Substitutions in a nanobody against RPABC3

The target is subunit RPABC3 of DNA-directed RNA polymerases I, II, and III, from asterids.

Target sequence: MAEFHFDEITKVIGIDDKRYEKVSRIEAQSEDEDVYLELDVHRQLYSMLQGEKYRMVISHTLNSDGSAVTGYISEGKQKSLADKFEYVMHGLLYKMSEDKEKQNDGSNTVKVVVYISFGGLQLMLKGDPLKMYKFRLDQRLFLLLRKI

Starting nanobody, numbered sequentially rather than by an antibody scheme: EVQLVESGGRLVRTGGSLRLSCAASGYTSSTHVMGWFRQAPGKEREVVAAILWSTGDTWYADSVKGRFTISRDNAKNTVYLQMNSLKPEDTAVYYCARLLFVTPDADKAPAYQYWGQGTQVTVSS

Predicted complex (target, then binder):
């Protein structure tokens, strides 16, 4: 069974669709609020609205056998991870960093920040190290979305 | 392997209607985009319409908006282009294309991975 780099239900908490004709930048947060993201989506092909929830999965493969998808699946219909989702992008993780967040009680937490580019559409994903540990620079990854 | 086969192109009069079909084999996931493009002699291939397979969301070029309709039949793995109120300027070879993963350039031909061989539409005055 394939193990995902990321698998969370996220809620859209903001949308910026004023700056670019073809692109919405969505702001979303996981239900337990330990993950924050900003994601560009193709506005004309996939409409996201504030308050909606989406399952977001990030995976290095679309195949259950661990092989990379080359854009062809046999005519006998091979099960694909993408068949469970509505919207798929393929991109490159090009930057990683850490972010220190101060809590109101005086403690500090460390978040991992990753940046993935999907042909010019960007994801910035910030989360707890326990949810982010599989990410590595220069990985090619699929982002998959489904409305819940 | 993925193959796209267009059909339905023919000669029609100005003001007439025509429906193009594109049958796909070699099924991939449900998250792809299907597009119609056209190329008139001496011009670059241009997008006409696109549809996201999973949701049925559609998009149209300004030049055809209100006259053309893209649709799909999931069971037949087929995308259609209904063309109404045809004009001589619509004369072109029409191509069906498939885009596997959404990109910001889904309105541009170089983004698409699979292409049919085209079907000729000619609109007489």
């Amino acid at each position: 069974m394939a193990e995902f780099h990321f698998d969370e239900i996220t809620k859209v908490i903001g949308i910026d669709d004023k700056r670019y004709e073809k692109v919405s930048r969505i702001e979303a947060q996981s239900e337990d609020e330990d993950v924050y993201l900003e994601l560009d989506v193709h506005r004309q092909l996939y409409s996201m609205l504030q308050g909606e929830k989406y399952r977001m999965v990030i995976s290095h493969t679309l195949n259950s056998d661990g092989s990379a998808v080359t854009g062809y699946i046999s005519e006998g219909k091979q099960k694909s991870l993408a068949d469970k989702f509505e919207y798929v992008m393929h991109g490159l993780l090009y930057k990683m960093s850490e972010d220190k967040e101060k809590q109101n009680d005086g403690s500090n937490t460390v978040k991992v920040v990753v940046y993935i580019s999907f042909g010019g559409l960007q994801l910035m994903l910030k989360g707890d190290p326990l949810k982010m540990y599989k990410f590595r620079l220069d990985q090619r990854l699929f982002l998959l979305l489904r409305k819940i | 392997e993925v193959q796209l086969v267009e059909s339905g192109g023919r000669l029609v009069r100005t003001g007439g209607s025509l429906r193009l079909s594109c049958a796909a084999s070699g099924y991939t996931s449900s998250t792809h985009v299907m597009g119609w493009f056209r190329q008139a002699p001496g011009k670059e291939r241009e997008v006409v319409a696109a549809i996201l397979w999973s949701t049925g969301d559609t998009w149209y070029a300004d030049s055809v908006k209100g006259r053309f309709t893209i649709s799909r039949d999931n069971a037949k793995n087929t995308v259609y282009l209904q063309m109404n109120s045809l004009k001589p300027e619509d004369t072109a070879v029409y191509y069906c294309a498939r885009l596997l993963f959404v990109t910001p350039d889904a309105d541009k031909a170089p983004a698409y991975q699979y292409w049919g061989q085209g079907t000729q539409v000619t609109v007489s005055s």

Nothing here is measured in a lab: the structures are computed, and each effect is judged from the predicted interface.

1. S30Y, in CDR1, is predicted to be harmful compared with the starting design. The binder's Ser30 uses its backbone to hydrogen-bond with Asp83, in a helix of the target. Tyrosine has the same backbone groups, so the difficulty may lie in fitting a large ring beside that helix. The variant cannot be placed reliably on the target, which leaves this untested. The starting sequence remains the working design.

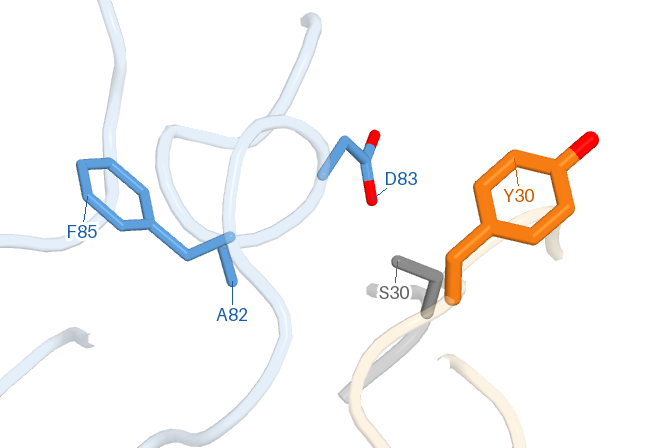
S30Y beside target Ala82, Asp83 and Phe85, with the old side chain in gray, the new one in orange and target residues in blue. Throughout, dashed lines are the polar contacts of just the one model drawn; the text follows the consensus of the predictions, so the two can differ.

2. L52D, in CDR2, comes out far behind in the prediction. The binder's Leu52 rests against Leu45 in a target loop, a pairing of two hydrophobic side chains. With aspartate there, no dependable arrangement of the complex emerges. A likely reason is that the substitution removes nonpolar packing and puts a charge, which is costly to take out of water, next to a greasy surface. Leu52 stays.

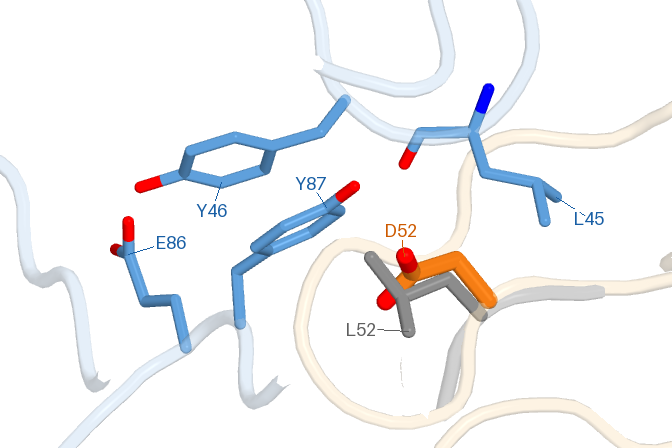
L52D, with the variant laid onto the earlier design's pose, near target Leu45, Tyr46, Glu86 and Tyr87.

3. A106S/D107P, in CDR3, is predicted to be very harmful. In the working design, Ala106 only grazes target His42 and Leu45, while Asp107 forms a salt bridge with target Lys22. The variant's placement is too uncertain to read contacts from. Proline removes the charge and restricts the loop's backbone, and serine adds polarity near a leucine. Either could matter, and neither is kept.

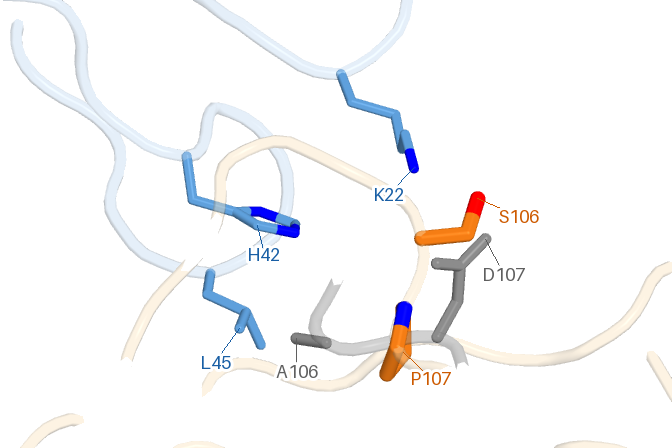
A106S/D107P, superimposed on the earlier design's pose, with target Lys22, His42 and Leu45.

4. L100E/P104L, also in CDR3, comes out far ahead in the prediction. Binder position 100 has no consistent target contact as either leucine or glutamate. The binder's Pro104 lies against target Gly119 and Leu121, whereas Leu104 packs against Gly120 and Leu121 and makes a backbone-to-backbone hydrogen bond with Gly119. Nearby, binder Thr103 gains contact with target Gly119, although binder Thr55 loses target Tyr46. Replacing proline frees a backbone NH and relaxes the loop, which plausibly lets CDR3 pair with the target's glycine loop. The contacts point toward position 104, but neither substitution is tested alone. Both enter the working design.

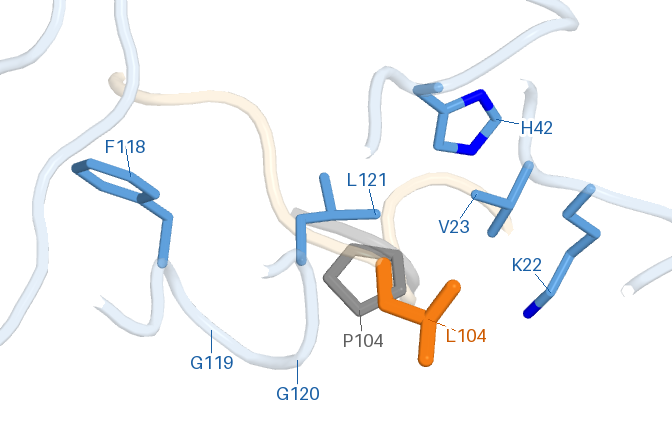
P104L among target Lys22, Phe118, Gly119, Gly120 and Leu121.

5. A106G is predicted to be very harmful against this new working design. The methyl group of binder Ala106 sits at the edge of contact with target His42 and Leu45, and glycine makes no steady contact at all. So small a loss does not explain so large an effect. Glycine's extra flexibility may unsettle the shape of CDR3. Ala106 is retained.

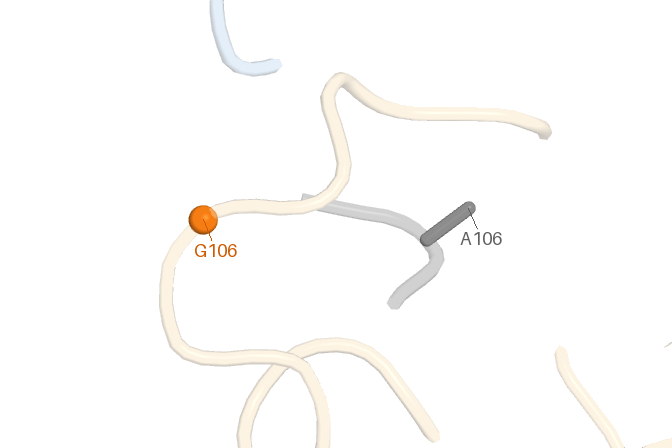
A106G, with the old binder laid onto the new pose and no target residue close enough to draw.

6. L52I/F101Y, spanning CDR2 and CDR3, falls far behind in the prediction. In the working design, Leu52 lightly brushes target Leu45, Tyr46, Glu86 and Tyr87. The binder's Phe101 sits in a largely hydrophobic patch formed by target Leu62, Val88, Met89, His90 and Phe142. The variant gives no trustworthy pose. Isoleucine moves a branch closer to the backbone and tyrosine adds a hydroxyl, but this pair alone cannot show which is responsible. The variant is set aside.

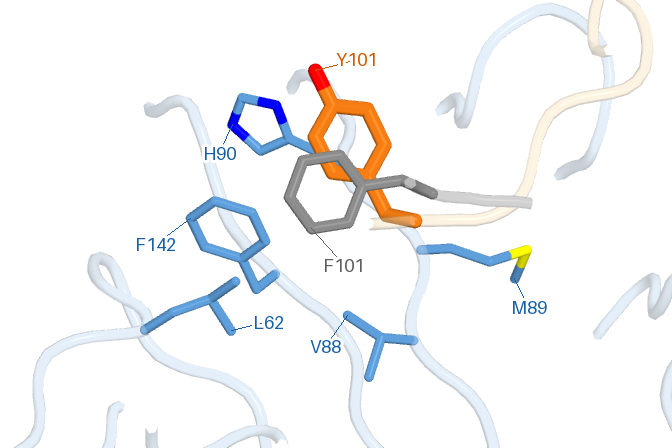
F101Y with target Leu62, Val88, Met89, His90 and Phe142.

7. D57N, in CDR2, is predicted to be helpful. Binder Asp57 only skims target Leu45, Tyr46 and Ser47, whereas Asn57 packs against Leu45 and hydrogen-bonds to its backbone. An amide can donate a hydrogen bond that a carboxylate cannot, and being neutral it probably sits more easily beside leucine. Binder Leu52 and Thr55 also settle back onto target Leu45 and Tyr46, respectively, while binder Asp107 loses its packing against target Lys22. Asn57 is carried forward.

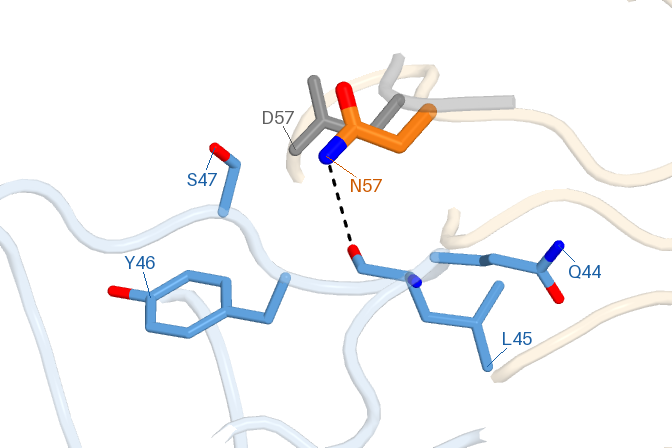
D57N alongside target Gln44, Leu45, Tyr46 and Ser47.

8. T31S/F101Y comes out level with the working design in the prediction. In CDR1, Thr31 touches target Ala82, Glu86 and Val88. Serine keeps the packing on Glu86, gives up Val88 and hydrogen-bonds to the backbone of Ala82, and binder Tyr27 gains a hydrogen bond to target Asp83. In CDR3, Tyr101 meets the same target residues as phenylalanine. The new polar contacts may offset the lost packing. The working design is unchanged.

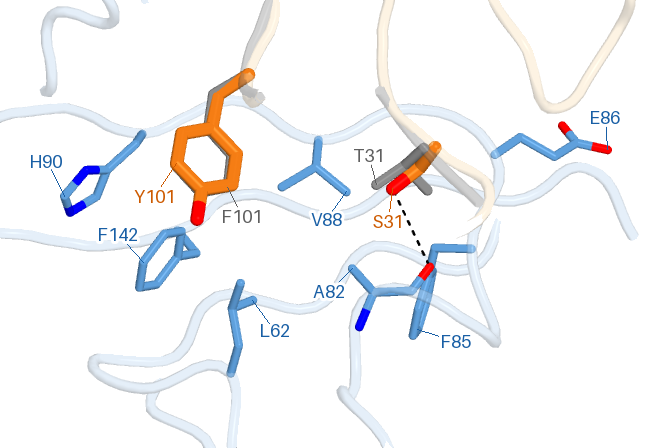
T31S/F101Y with target Leu62, Ala82, Glu86, Val88, His90 and Phe142.

9. T31A is predicted to be harmless, with no advantage. Alanine still reaches target Val88 but lacks threonine's contacts with target Ala82 and Glu86. Binder Ser30 gains a hydrogen bond to the backbone of target Asp83, and binder Thr55 slips off target Tyr46. Threonine's hydroxyl and branch therefore seem dispensable at this CDR1 position. Thr31 stays.

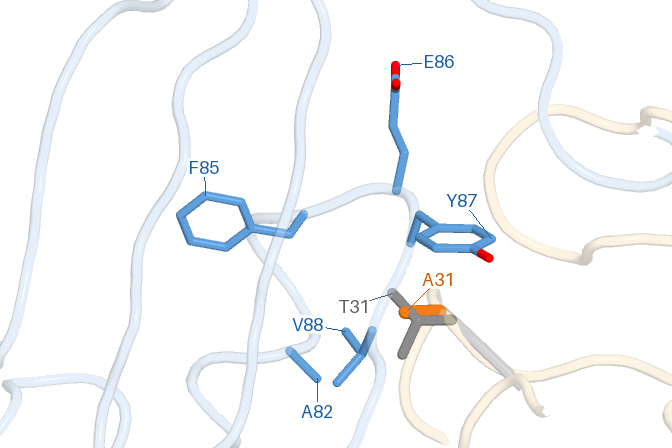
T31A near target Ala82, Phe85, Glu86, Tyr87 and Val88.

10. F101Y on its own is predicted to be harmless. Either ring lies against target Leu62, Val88, Met89, His90 and Phe142, so the patch appears to accept the hydroxyl without rewarding it. This makes L52I the likelier cause of the loss in variant 6, although that variant lacks Asn57 and the comparison is imperfect. The working design keeps Phe101.

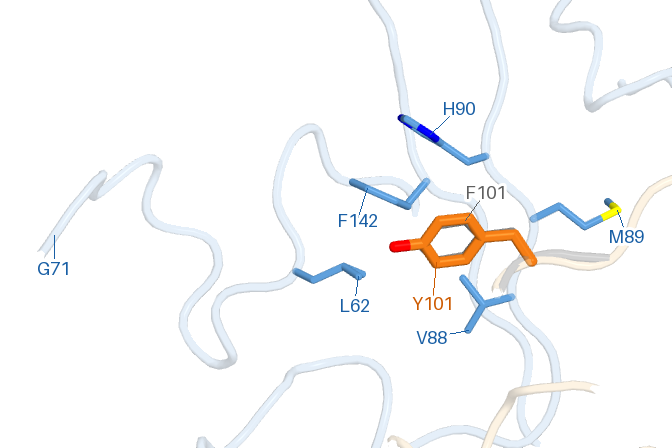
F101Y surrounded by target Leu62, Gly71, Val88, Met89, His90 and Phe142.

11. V102T, in CDR3, comes out behind in the prediction. Binder Val102 packs against target His42 and Tyr87, and its backbone hydrogen-bonds to that of Val88 in a target strand. Threonine preserves all of this, so the contacts do not account for the result. The two side chains are nearly the same shape, which suggests a cost for burying a hydroxyl in place of a methyl. Val102 is kept.

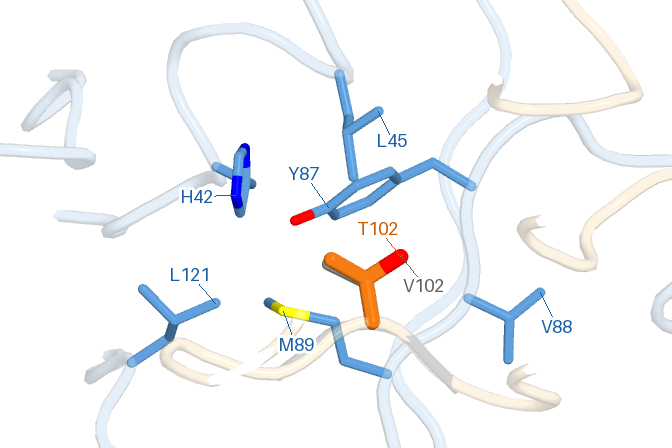
V102T with target His42, Leu45, Tyr87, Val88, Met89 and Leu121.

12. V102Y is predicted to be very harmful. Valine fits against target His42 and Tyr87 while pairing with the backbone of target Val88, but the tyrosine variant finds no convincing position on the target. The ring is probably too large for this space and may hold the two backbones apart. The substitution is dropped.

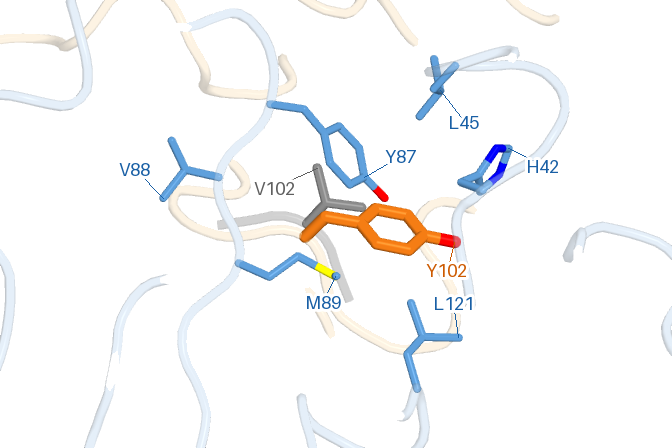
V102Y near target His42, Leu45, Tyr87 and Val88.

13. L52S/V102S lands far behind in the prediction. Binder Ser52 scarcely reaches target Leu45, where leucine packs. Binder Ser102 retains target Tyr87 and the backbone bond to Val88 but loses His42. The loosening spreads: binder Thr55, Thr103 and Leu104 lose their packing on target Glu86, Gly119 and Lys22, respectively. Small polar side chains presumably leave this hydrophobic surface poorly covered, though the share of each substitution is unknown. Neither is adopted.

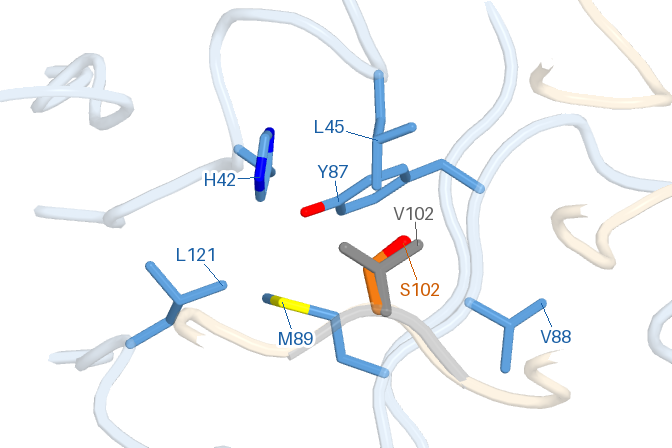
V102S beside target His42, Leu45, Tyr87 and Val88.

14. N57W is predicted to be harmful. Tryptophan lies against target Leu45 and Ser47 but lacks asparagine's hydrogen bond to the Leu45 backbone. Binder Val102 gains contact with target Leu45, while binder Leu52 loses it and binder Thr55 leaves target Tyr46. The added bulk apparently fails to repay the lost bond and the disturbed CDR2 packing. Asn57 remains.

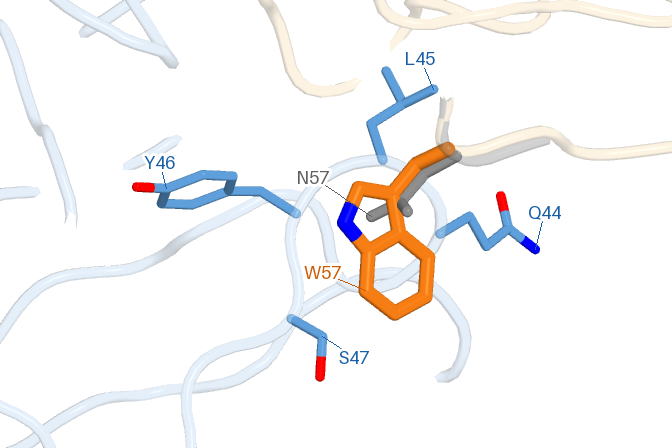
N57W next to target Gln44, Leu45, Tyr46 and Ser47.

15. A106I comes out ahead in the prediction. Isoleucine packs against target His42 and Leu45, which alanine hardly reaches. In exchange, binder Val102 loses contact with target His42, and binder Thr55 with target Glu86. The order of glycine, alanine and isoleucine suggests that this CDR3 position benefits from a nonpolar side chain that fills the gap, and perhaps from a stiffer backbone. Ile106 joins the working design.

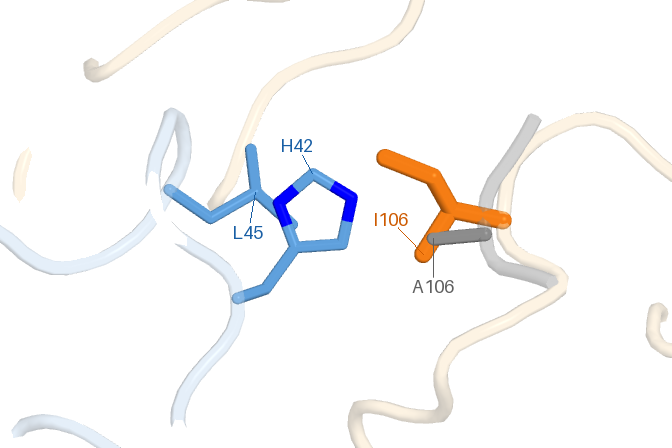
A106I with target His42 and Leu45.

16. L52F is predicted to be harmless, leaving the design about even. Phenylalanine keeps leucine's contact with target Leu45 and extends to target Tyr87. Binder Thr55 gains a hydrogen bond to the backbone of target Leu45, while binder Thr31 loses target Ala82. There seems to be room for a larger hydrophobic residue, but the extra contacts bring no net gain. Leu52 stays.

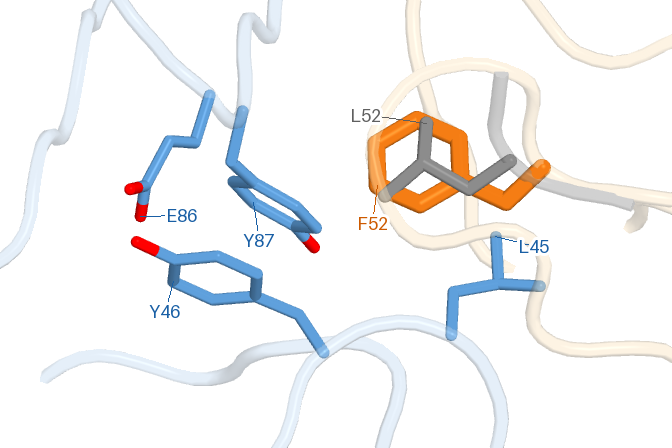
L52F among target Leu45, Tyr46, Glu86 and Tyr87.

17. T31H/D107M comes out far behind in the prediction. Binder His31 keeps target Ala82 and Val88 but loses Glu86. Binder Met107 rests against target Lys22 without aspartate's salt bridge. That lysine also loses its contact with binder Leu104 and is no longer close to the like charge of binder Lys108. Losing the salt bridge is a plausible cause, consistent with variant 3, but Asp107 is never changed alone and the bulkier histidine may contribute. Neither substitution is kept.

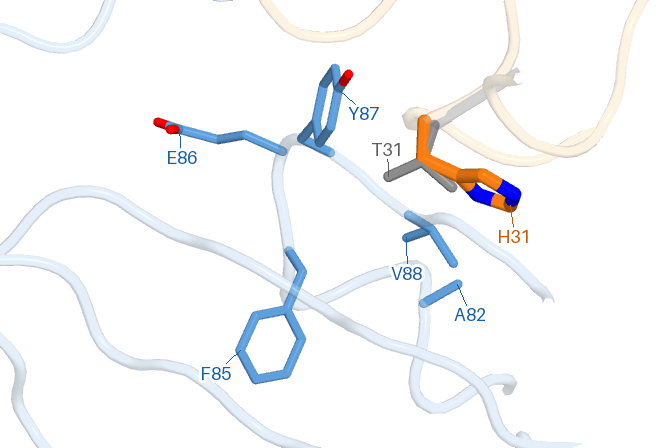
T31H beside target Ala82, Phe85, Glu86, Tyr87 and Val88.

The best design in the series is variant 15, which carries D57N/L100E/P104L/A106I. It comes out far ahead of the start in the prediction, and its interface is modelled with confidence.

Final sequence: EVQLVESGGRLVRTGGSLRLSCAASGYTSSTHVMGWFRQAPGKEREVVAAILWSTGNTWYADSVKGRFTISRDNAKNTVYLQMNSLKPEDTAVYYCARLEFVTLDIDKAPAYQYWGQGTQVTVSS

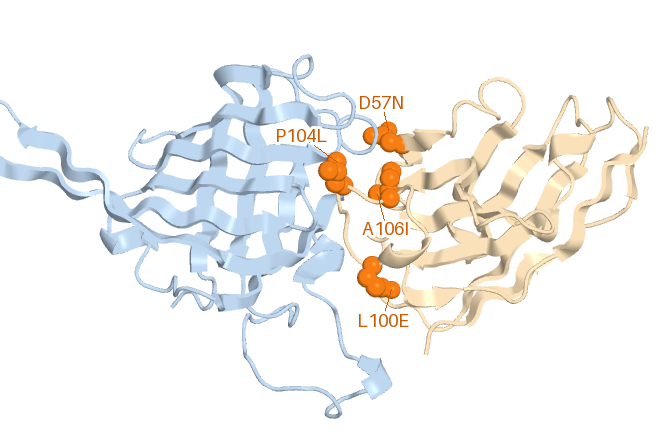
The whole final complex, with the target in pale blue, the binder in pale orange and the side chains that differ from the start as orange spheres.

Against this target, the predictions favor a CDR3 that combines hydrophobic packing with backbone pairing. Binder position 101 takes phenylalanine or tyrosine against the patch around target Val88, His90 and Phe142. Position 102 does best with compact, nonpolar valine, paired with the backbone of target Val88. Leucine at 104, tested only together with binder Glu100, bonds to the backbone of target Gly119, and isoleucine at 106 covers target His42 and Leu45. Aspartate at 107 is probably worth keeping opposite target Lys22.

In CDR2, the predictions favor leucine or phenylalanine at 52 and asparagine at 57, both directed at target Leu45. Binder Ser54 and Trp59 hydrogen-bond to the target's Glu86 backbone and to its Gln44, respectively, though neither is varied. In CDR1, position 31 tolerates small side chains.

The predictions disfavor tyrosine at binder positions 30 and 102, tryptophan at 57, aspartate at 52, a polar side chain at 102 and glycine at 106. Isoleucine or serine at 52 and removal of the charge at 107 are also suspect, on the weaker evidence of paired substitutions.